# Stepwise mutation of a nanobody against a Trypanosoma ubiquitin-like domain-containing protein

The target was a ubiquitin-like domain-containing protein from Trypanosoma.

Target sequence: MTEGAAAQKITLRLTAKAGITETLPNMNCDPGETLGQVQARIKKKLKRPVLYLFVMRGSEGFIPTPDQTLESLLHAYAESDGQRELSIAVSTGIFHG

Starting nanobody, numbered sequentially along the chain: QVQLQESGGGLVQAGGSLRLSCAASGRTGYIFERGWYRQAPGKERELVATIDVGGVKRYADSVRGRFTIARDNAKNTVYLQMNSLNPEDTAVYYCNADRYNPPRGSIRDYWGQGTQVTVSS

Co-folded model of the target and the binder:
């Protein structure tokens, strides 16, 4: 059986924010994985029930809907053409006034 | 929307100490983390220390035990006390604040202009 060309993985560069003291290595993920699935994997690895993931574009980050695939996020938010890397900030806390 | 002003950098002998200060002004509500990062020539900017709104502190391995981050909420200022300095600590030090924007559901990073720390042997 000849395997078809595998979809190129997407690298998530994780940056620790408020409440995250663990080391966050890059993740190489299938492009069809959703942001919600990524969040669940990180929650399980860190054993934390509450985490916020922000997709970063320059100095600003936001939470996309959890059913968006990494491929769709890459096309919307990659910093350059052909780049297969997303910058993701991981945080446990959001300050409420 | 948030302005950050660093101070306290300078030239110091190895083994010496410096204290950096970072005053925040402007729309400082919803800042959920403050921190210090540094960048030496030819290297990428790296985390030095952070303190979140709950008081949880994080340090790079290279500075643990030598540097201390502290916050003065009344003055809206964070400090980095740097002890036992060595030449590898030479860098431009940047303060950082992360602010949450509830209407947009987003975060934004703010950075100071940087202050030079030079440690001579």
């Amino acid at each position: 059986m000849t395997e078809g060309a595998a979809a190129q993985k997407i690298t998530l560069r994780l940056t620790a924010k408020a409440g995250i003291t663990e080391t966050l290595p890059n993740m190489n993920c299938d492009p069809g994985e959703t942001l919600g699935q990524v969040q669940a994997r990180i929650k399980k690895k860190l054993k934390r029930p509450v985490l916020y993931l922000f997709v970063m574009r320059g100095s600003e980050g936001f939470i996309p809907t959890p059913d968006q695939t990494l491929e769709s996020l890459l096309h919307a938010y990659a910093e350059s053409d052909g780049q297969r890397e997303l910058s993701i900030a991981v945080s446990t806390g959001i300050f409420h006034g | 929307q948030v302005q950050l002003q660093e101070s306290g950098g300078g030239l110091v002998q190895a083994g010496g100490s410096l204290r950096l200060s970072c005053a925040a002004s402007g729309r400082t509500g919803y800042i959920f983390e403050r921190g210090w990062y540094r960048q030496a020539p030819g290297k990428e900017r790296e985390l030095v220390a952070t303190i979140d709104v709950g008081g949880v502190k994080r340090y790079a391995d290279s500075v643990r035990g030598r540097f201390t981050i502290a916050r003065d909420n009344a003055k809206n200022t964070v400090y980095l006390q740097m002890n036992s300095l060595n030449p590898e600590d030479t860098a431009v030090y940047y303060c950082n604040a992360d602010r949450y924007n509830p209407p947009r559901g987003s975060i934004r990073d703010y950075w100071g202009q940087g202050t030079q720390v030079t440690v001579s042997s």

All structures and binding effects described here were predicted by computation, not measured in experiments.

## Step 1

Mutating glycine 105 to leucine and isoleucine 107 to leucine in the nanobody's CDR3 gave a poorer predicted binder. Gly105 had grazed target Phe54, Phe62 and Ile63, while Ile107 lay against target Phe54, Met56 and Gly61 and shared a backbone hydrogen bond with Gly61. The variant could not be placed reliably, leaving the decline unexplained, and the starting design was kept.

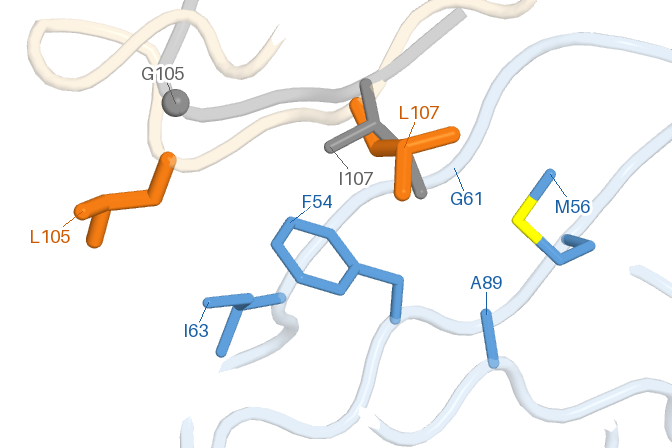
Isoleucine 107 to leucine and glycine 105 to leucine (old side chains gray, new orange), with target Phe54, Met56, Gly61 and Ile63 (blue). Each close-up shows one of several predicted models, with close polar atoms joined by dashes; the discussion ignores those that don't recur across predictions.

## Step 2

Changing aspartate 109 to serine in CDR3 left the modelled interaction about the same. Serine gave up a salt bridge to target Lys17 but preserved the packing and backbone hydrogen bond with target Ser59, suggesting that this charge pair contributed little overall. The mutation was not adopted.

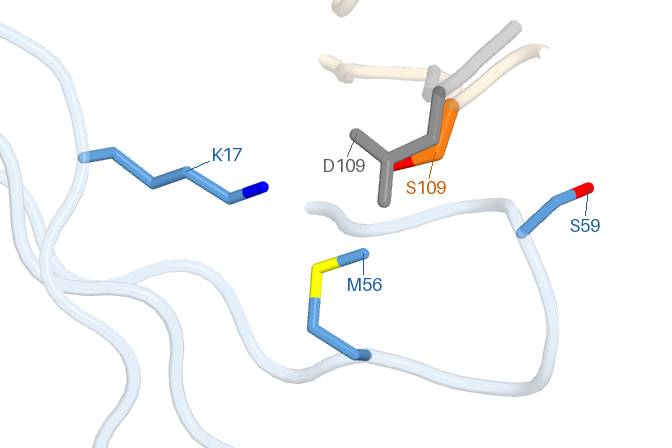
Aspartate 109 to serine, with target Lys17, Met56 and Ser59.

## Step 3

Valine 56 to threonine in CDR2, with glycine 105 to leucine and aspartate 109 to serine in CDR3, produced a better predicted binder. Leu105 formed a backbone hydrogen bond with target Ile63, which glycine had only brushed. Thr56, like valine, scarcely reached target Thr21, and Ser109 retained just the backbone bond to target Ser59. Extra pairing along the target strand may have helped, although no mutation could be credited alone. All three were carried forward.

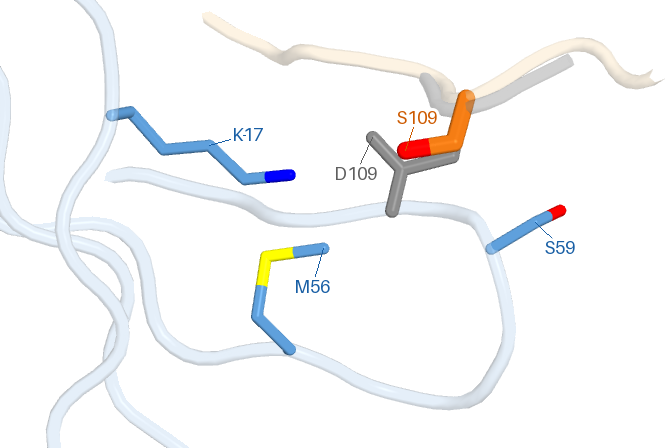
Aspartate 109 to serine, beside target Lys17, Met56 and Ser59.

## Step 4

With isoleucine 31 to leucine and phenylalanine 32 to glycine in CDR1, plus aspartate 52 to asparagine in CDR2, the modelled interaction got weaker. Removing the Phe32 ring ended its packing with target Ala18, Gly93 and Ile94, and Leu31 and Gly32 merely skimmed target His96. Asn52 lost aspartate's contact with target Ala18 and its hydrogen bond to the Gly19 backbone. The nanobody shifted, and new contacts, including a salt bridge from its Glu44 to target Arg13, apparently did not compensate. The variant was dropped.

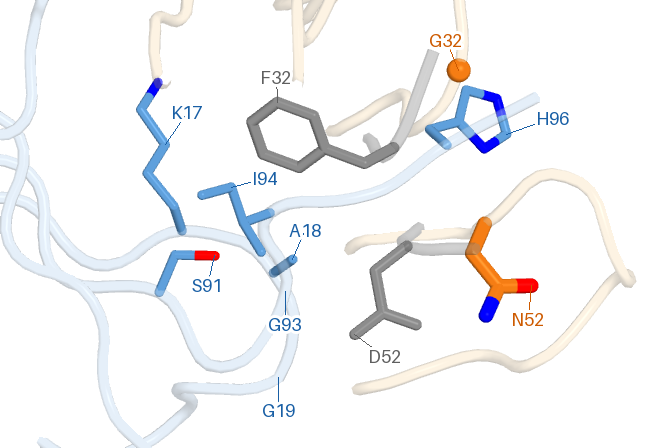
Phenylalanine 32 to glycine and aspartate 52 to asparagine, with target Ala18, Gly19, Gly93 and Ile94.

## Step 5

Glycine 54 to asparagine in CDR2 and isoleucine 107 to leucine in CDR3 strengthened the modelled interaction, giving the best design so far. Where glycine had no lasting contact, Asn54 hydrogen-bonded to the backbone of target Phe95 and Gly97 and rested against His96. Leu107 still met target Phe54 and Met56 and bonded to the Gly61 backbone, though it no longer packed there. The amide's hold on the target's C-terminal tail was the likelier benefit, but it was not tested separately.

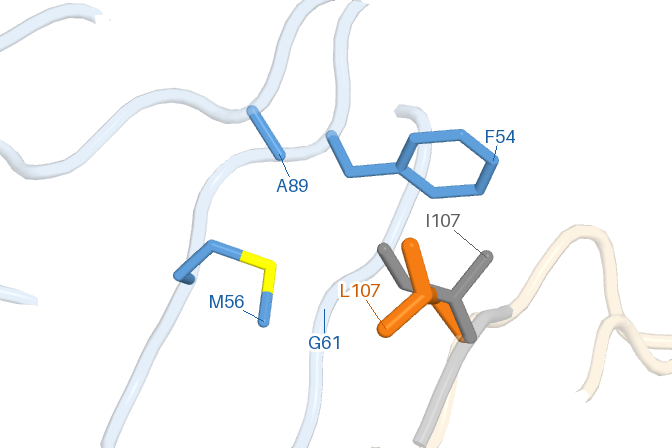
Isoleucine 107 to leucine, with target Phe54, Met56, Gly61 and Ala89.

## Step 6

Combining aspartate 52 to threonine with leucine 107 to glutamine gave a much poorer predicted binder, which was discarded. Asp52 had touched target Ala18, and Leu107 had covered target Phe54 and Met56. A polar amide probably suited that hydrophobic patch badly, but no dependable binding geometry emerged, and the two effects could not be separated.

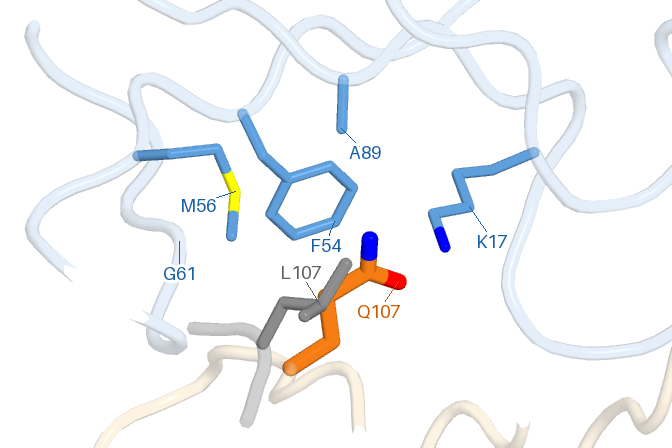
Leucine 107 to glutamine, with target Lys17, Phe54, Met56 and Gly61.

## Step 7

On its own, glycine 29 to aspartate in CDR1 made the modelled interaction far weaker and was not retained. Gly29 had no persistent target contact, and the variant's placement was uncertain, so contacts offered no explanation. The loop may have needed glycine's backbone freedom or tolerated the charge poorly.

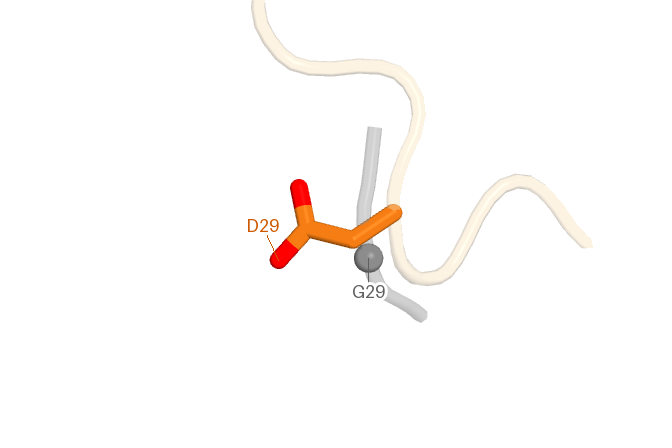
Glycine 29 to aspartate, with no target residue close enough to draw.

## Step 8

Pairing glycine 29 to aspartate with arginine 34 to methionine in CDR1 yielded a much poorer predicted binder. Asp29 only grazed target Gly97, and neither residue at position 34 engaged the target steadily. However, nanobody Asn54 lost its hydrogen bonds to target Phe95 and Gly97, suggesting an indirect disturbance of CDR2. The pair was set aside.

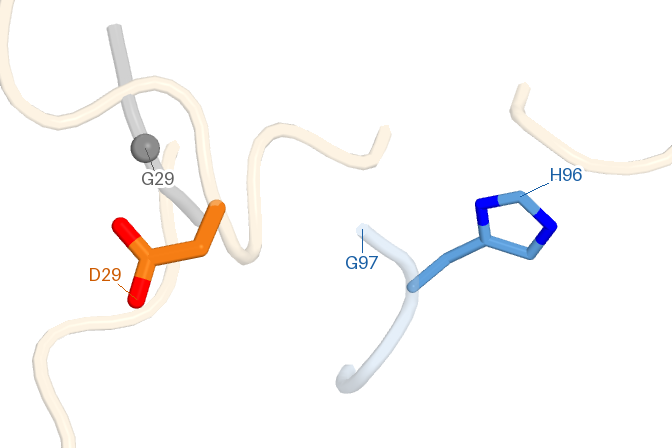
Glycine 29 to aspartate, with target His96 and Gly97.

## Step 9

After glutamate 33 to leucine in CDR1 and asparagine 54 to isoleucine in CDR2, the modelled interaction became far weaker. Glu33 had hydrogen-bonded to the target backbone at Ala18, and Asn54 at Phe95 and Gly97. Their hydrocarbon replacements could not form such bonds, and neither stayed in contact. The nanobody moved, and its Phe32, Asp52 and Arg58 also lost contacts. The step 5 design remained the best so far.

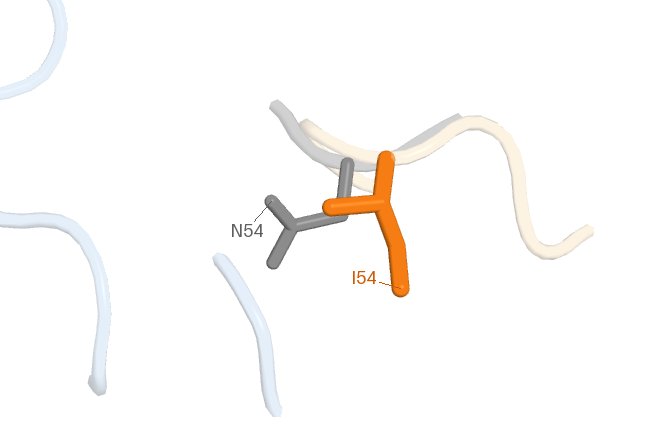
Asparagine 54 to isoleucine, with the old binder laid onto the new pose and no target residue near enough to draw.

## Step 10

Phenylalanine 32 to leucine, leucine 105 to valine and serine 109 to phenylalanine together made a much poorer predicted binder. Leu32 left target Ala18 and lay along Gly93, Ile94 and Phe95, while Phe109 reached target Lys17 and Met56. Val105 still touched target Ile63 but lacked the backbone bond, and nanobody Asn54 lost its bonds to the target's tail. The new packing seemed a poor exchange for those hydrogen bonds, and none of the mutations was kept.

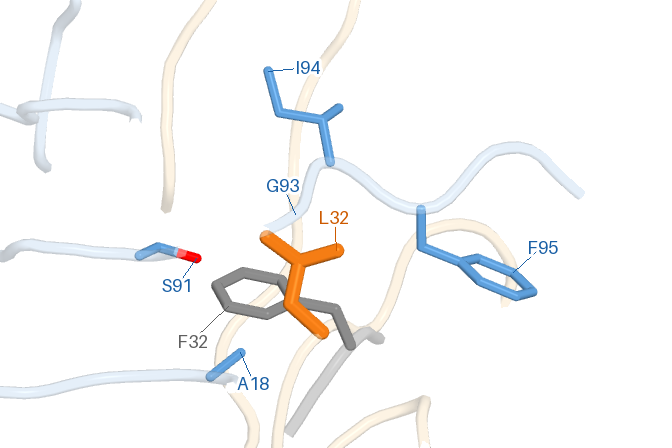
Phenylalanine 32 to leucine, with target Ala18, Gly93, Ile94 and Phe95.

## Step 11

Mutating leucine 107 to phenylalanine in CDR3 gave a better predicted binder. The ring preserved the contacts with target Phe54 and Met56 and extended the packing to Lys17, Gly61 and Ala89, with the backbone bond to Gly61 intact. Fuller coverage of this largely nonpolar patch probably outweighed losses elsewhere, including the bond from nanobody Asn54 to target Phe95. Phe107 was carried forward.

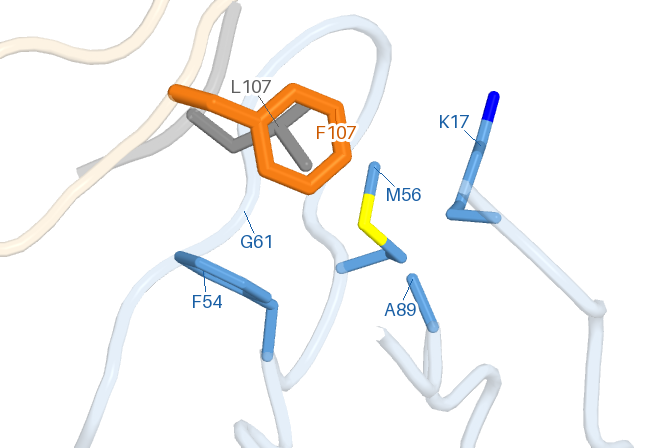
Leucine 107 to phenylalanine, with target Lys17, Phe54, Met56, Gly61 and Ala89.

## Step 12

The CDR3 mutations tyrosine 100 to phenylalanine, arginine 104 to isoleucine and serine 109 to glycine greatly weakened the modelled interaction. Tyr100 had contacted target Phe54, Ile94 and Phe95, whereas Phe100 met Gly93 and Ile94. Ile104 forfeited a salt bridge to target Glu60, while Gly109 kept the backbone bond to target Ser59. Lost aromatic packing, lost charge pairing and added flexibility could each have contributed. The variant was rejected.

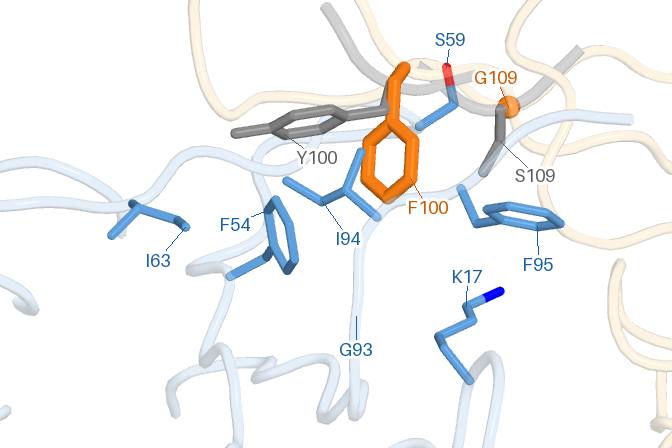
Tyrosine 100 to phenylalanine and serine 109 to glycine, with target Phe54, Ser59, Ile94 and Phe95.

## Step 13

A variant carrying valine 53 to serine, serine 106 to proline and phenylalanine 107 to isoleucine was a much poorer predicted binder and was dropped. Val53 had lightly touched the target's tail, Ser106 had rested on target Phe62, and Phe107 had covered the patch around target Met56. No reliable complex was obtained. Since isoleucine had been tolerated at 107 earlier, distortion of the CDR3 backbone by proline was a plausible but unproven cause.

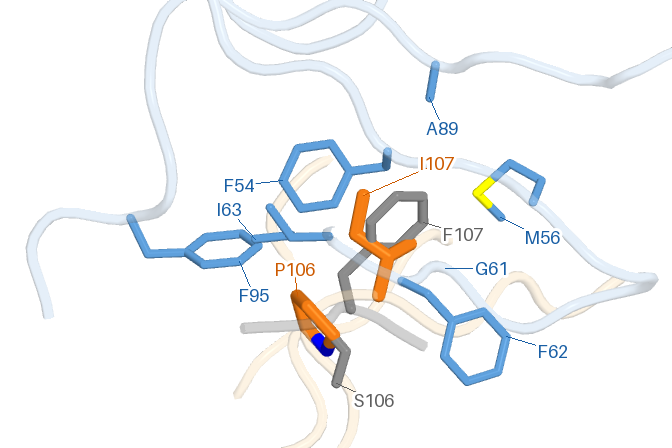
Phenylalanine 107 to isoleucine and serine 106 to proline, with target Phe54, Met56, Gly61 and Phe62.

## Step 14

Introducing phenylalanine 107 to arginine and serine 109 to tyrosine made the modelled interaction far weaker, and neither was adopted. The old residues had paired with the target backbone at Gly61 and Ser59, but the variant could not be positioned with confidence. Arginine would have brought a positive charge onto the hydrophobic patch and close to target Lys17, a likely mismatch.

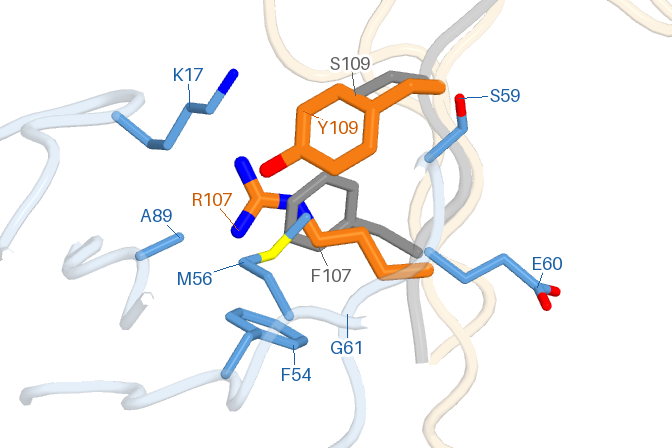
Phenylalanine 107 to arginine and serine 109 to tyrosine, laid onto the earlier design's pose, with target Lys17, Phe54, Met56 and Ser59.

## Step 15

Leucine 105 to proline in CDR3 resulted in a poorer predicted binder. Pro105 sat against target Ile63 but lost the backbone hydrogen bond to it, consistent with proline's restricted geometry and missing amide hydrogen. Nanobody Phe32, Glu33 and Arg58 also shed contacts. Leu105 stayed.

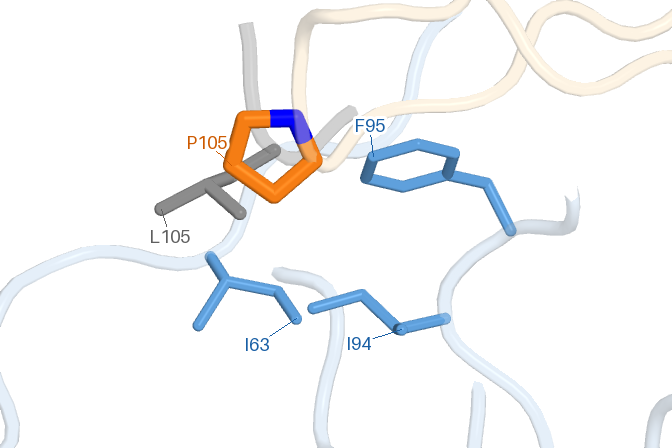
Leucine 105 to proline, with target Ile63, Ile94 and Phe95.

## Step 16

With glutamate 33 to leucine and arginine 34 to methionine in CDR1, and proline 103 to alanine in CDR3, the modelled interaction got stronger. Leu33 maintained the packing against target Lys17 and Ala18 without glutamate's hydrogen bond. Positions 34 and 103 had no stable target contact before or after, and nanobody Arg58 lost packing with target Ala16 and Thr21. The contacts did not explain the gain. All three mutations entered the best design so far.

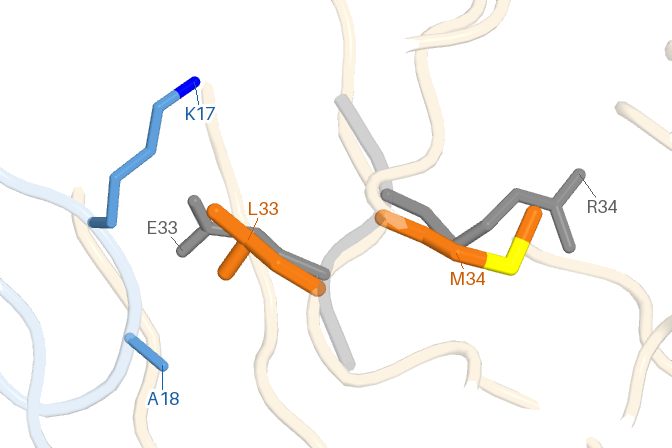
Glutamate 33 to leucine and arginine 34 to methionine, with target Lys17 and Ala18.

## Step 17

Changing tyrosine 100 to histidine in CDR3 gave a poorer predicted binder. Tyrosine had spanned target Phe54, Ile94 and Phe95, but histidine reached only Phe95. The smaller, more polar ring probably covered this hydrophobic cluster less well, and new bonds from nanobody Arg58 to the target backbone at Thr21 and Glu22 did not make up the difference. Tyr100 was retained.

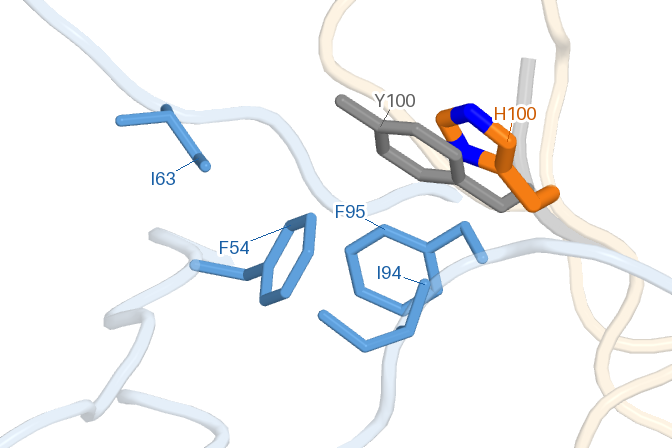
Tyrosine 100 to histidine, with target Phe54, Ile63, Ile94 and Phe95.

## Step 18

Asparagine 54 to alanine, leucine 105 to aspartate and serine 109 to arginine left the modelled interaction much weaker and were discarded. The binding arrangement was unresolved, so any reason was tentative. Alanine removed the amide that had bonded to target Phe95 and Gly97, aspartate put a charge where leucine had met target Ile63, and arginine added bulk and charge beside target Ser59.

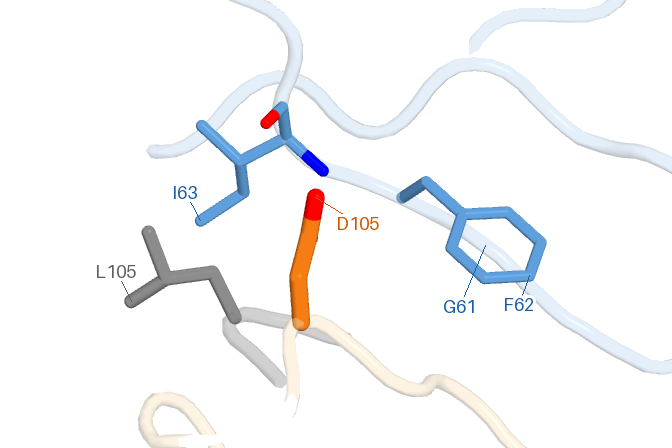
Leucine 105 to aspartate, laid onto the earlier design's pose, with target Gly61, Phe62 and Ile63.

## Step 19

Valine 53 to tyrosine and asparagine 54 to serine in CDR2 produced a comparable predicted binder. Tyr53 leaned on target His96 as valine had, while Ser54 lost the hydrogen bonds to target Phe95 and Gly97. Either tyrosine offset that loss or the bonds mattered less than earlier steps had suggested. The pair was not adopted.

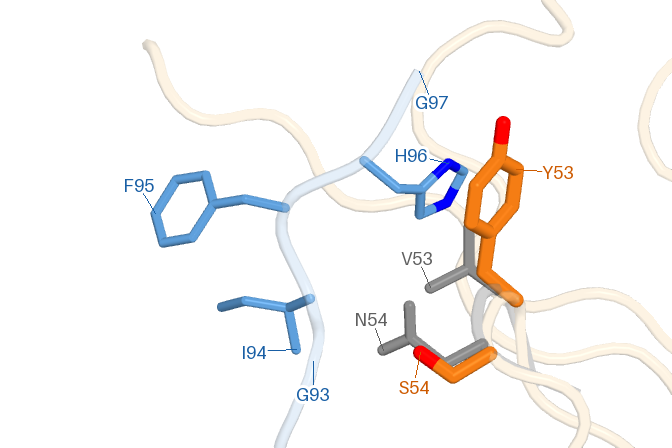
Valine 53 to tyrosine and asparagine 54 to serine, with target Phe95, His96 and Gly97.

## Final design

The best design overall came from step 16 and was a far better predicted binder than the start, with a confidently modelled interface. Its new residues were Leu33, Met34, Asn54, Thr56, Ala103, Leu105, Phe107 and Ser109.

Final sequence: QVQLQESGGGLVQAGGSLRLSCAASGRTGYIFLMGWYRQAPGKERELVATIDVNGTKRYADSVRGRFTIARDNAKNTVYLQMNSLNPEDTAVYYCNADRYNPARLSFRSYWGQGTQVTVSS

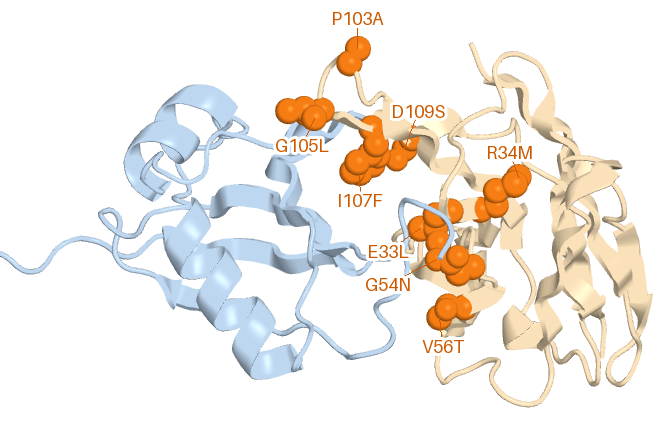
The final complex, with the target pale blue, the nanobody pale orange and side chains that differ from the start as orange spheres.

## What the predictions favored

The predictions favored a CDR3 that paired its backbone at positions 105, 107 and 109 with target Ile63, Gly61 and Ser59. Single mutations gave the clearest interface preferences: phenylalanine over leucine at 107, on the patch around target Phe54 and Met56; tyrosine over histidine at 100, across target Phe54, Ile94 and Phe95; and leucine over proline at 105. Serine sufficed at 109, while nanobody Asp98 and Arg108 supplied salt bridges to target Lys17 and Glu60.

Evidence at the other contact sites came from combined mutations and was less certain. The favored design set hydrophobic Phe32 and Leu33 against target Ala18 and used short polar side chains to bind the target backbone, Asp52 at Gly19 and Asn54 at Phe95 and Gly97. Serine was tolerated at 54 alongside Tyr53.

The predictions argued against aspartate at nanobody position 29, even though glycine there made no steady contact, and against proline in the paired stretch of CDR3. Variants with a polar or charged residue at 107, aspartate at 105 or no ring at 32 were also poorer predicted binders, although each carried other mutations.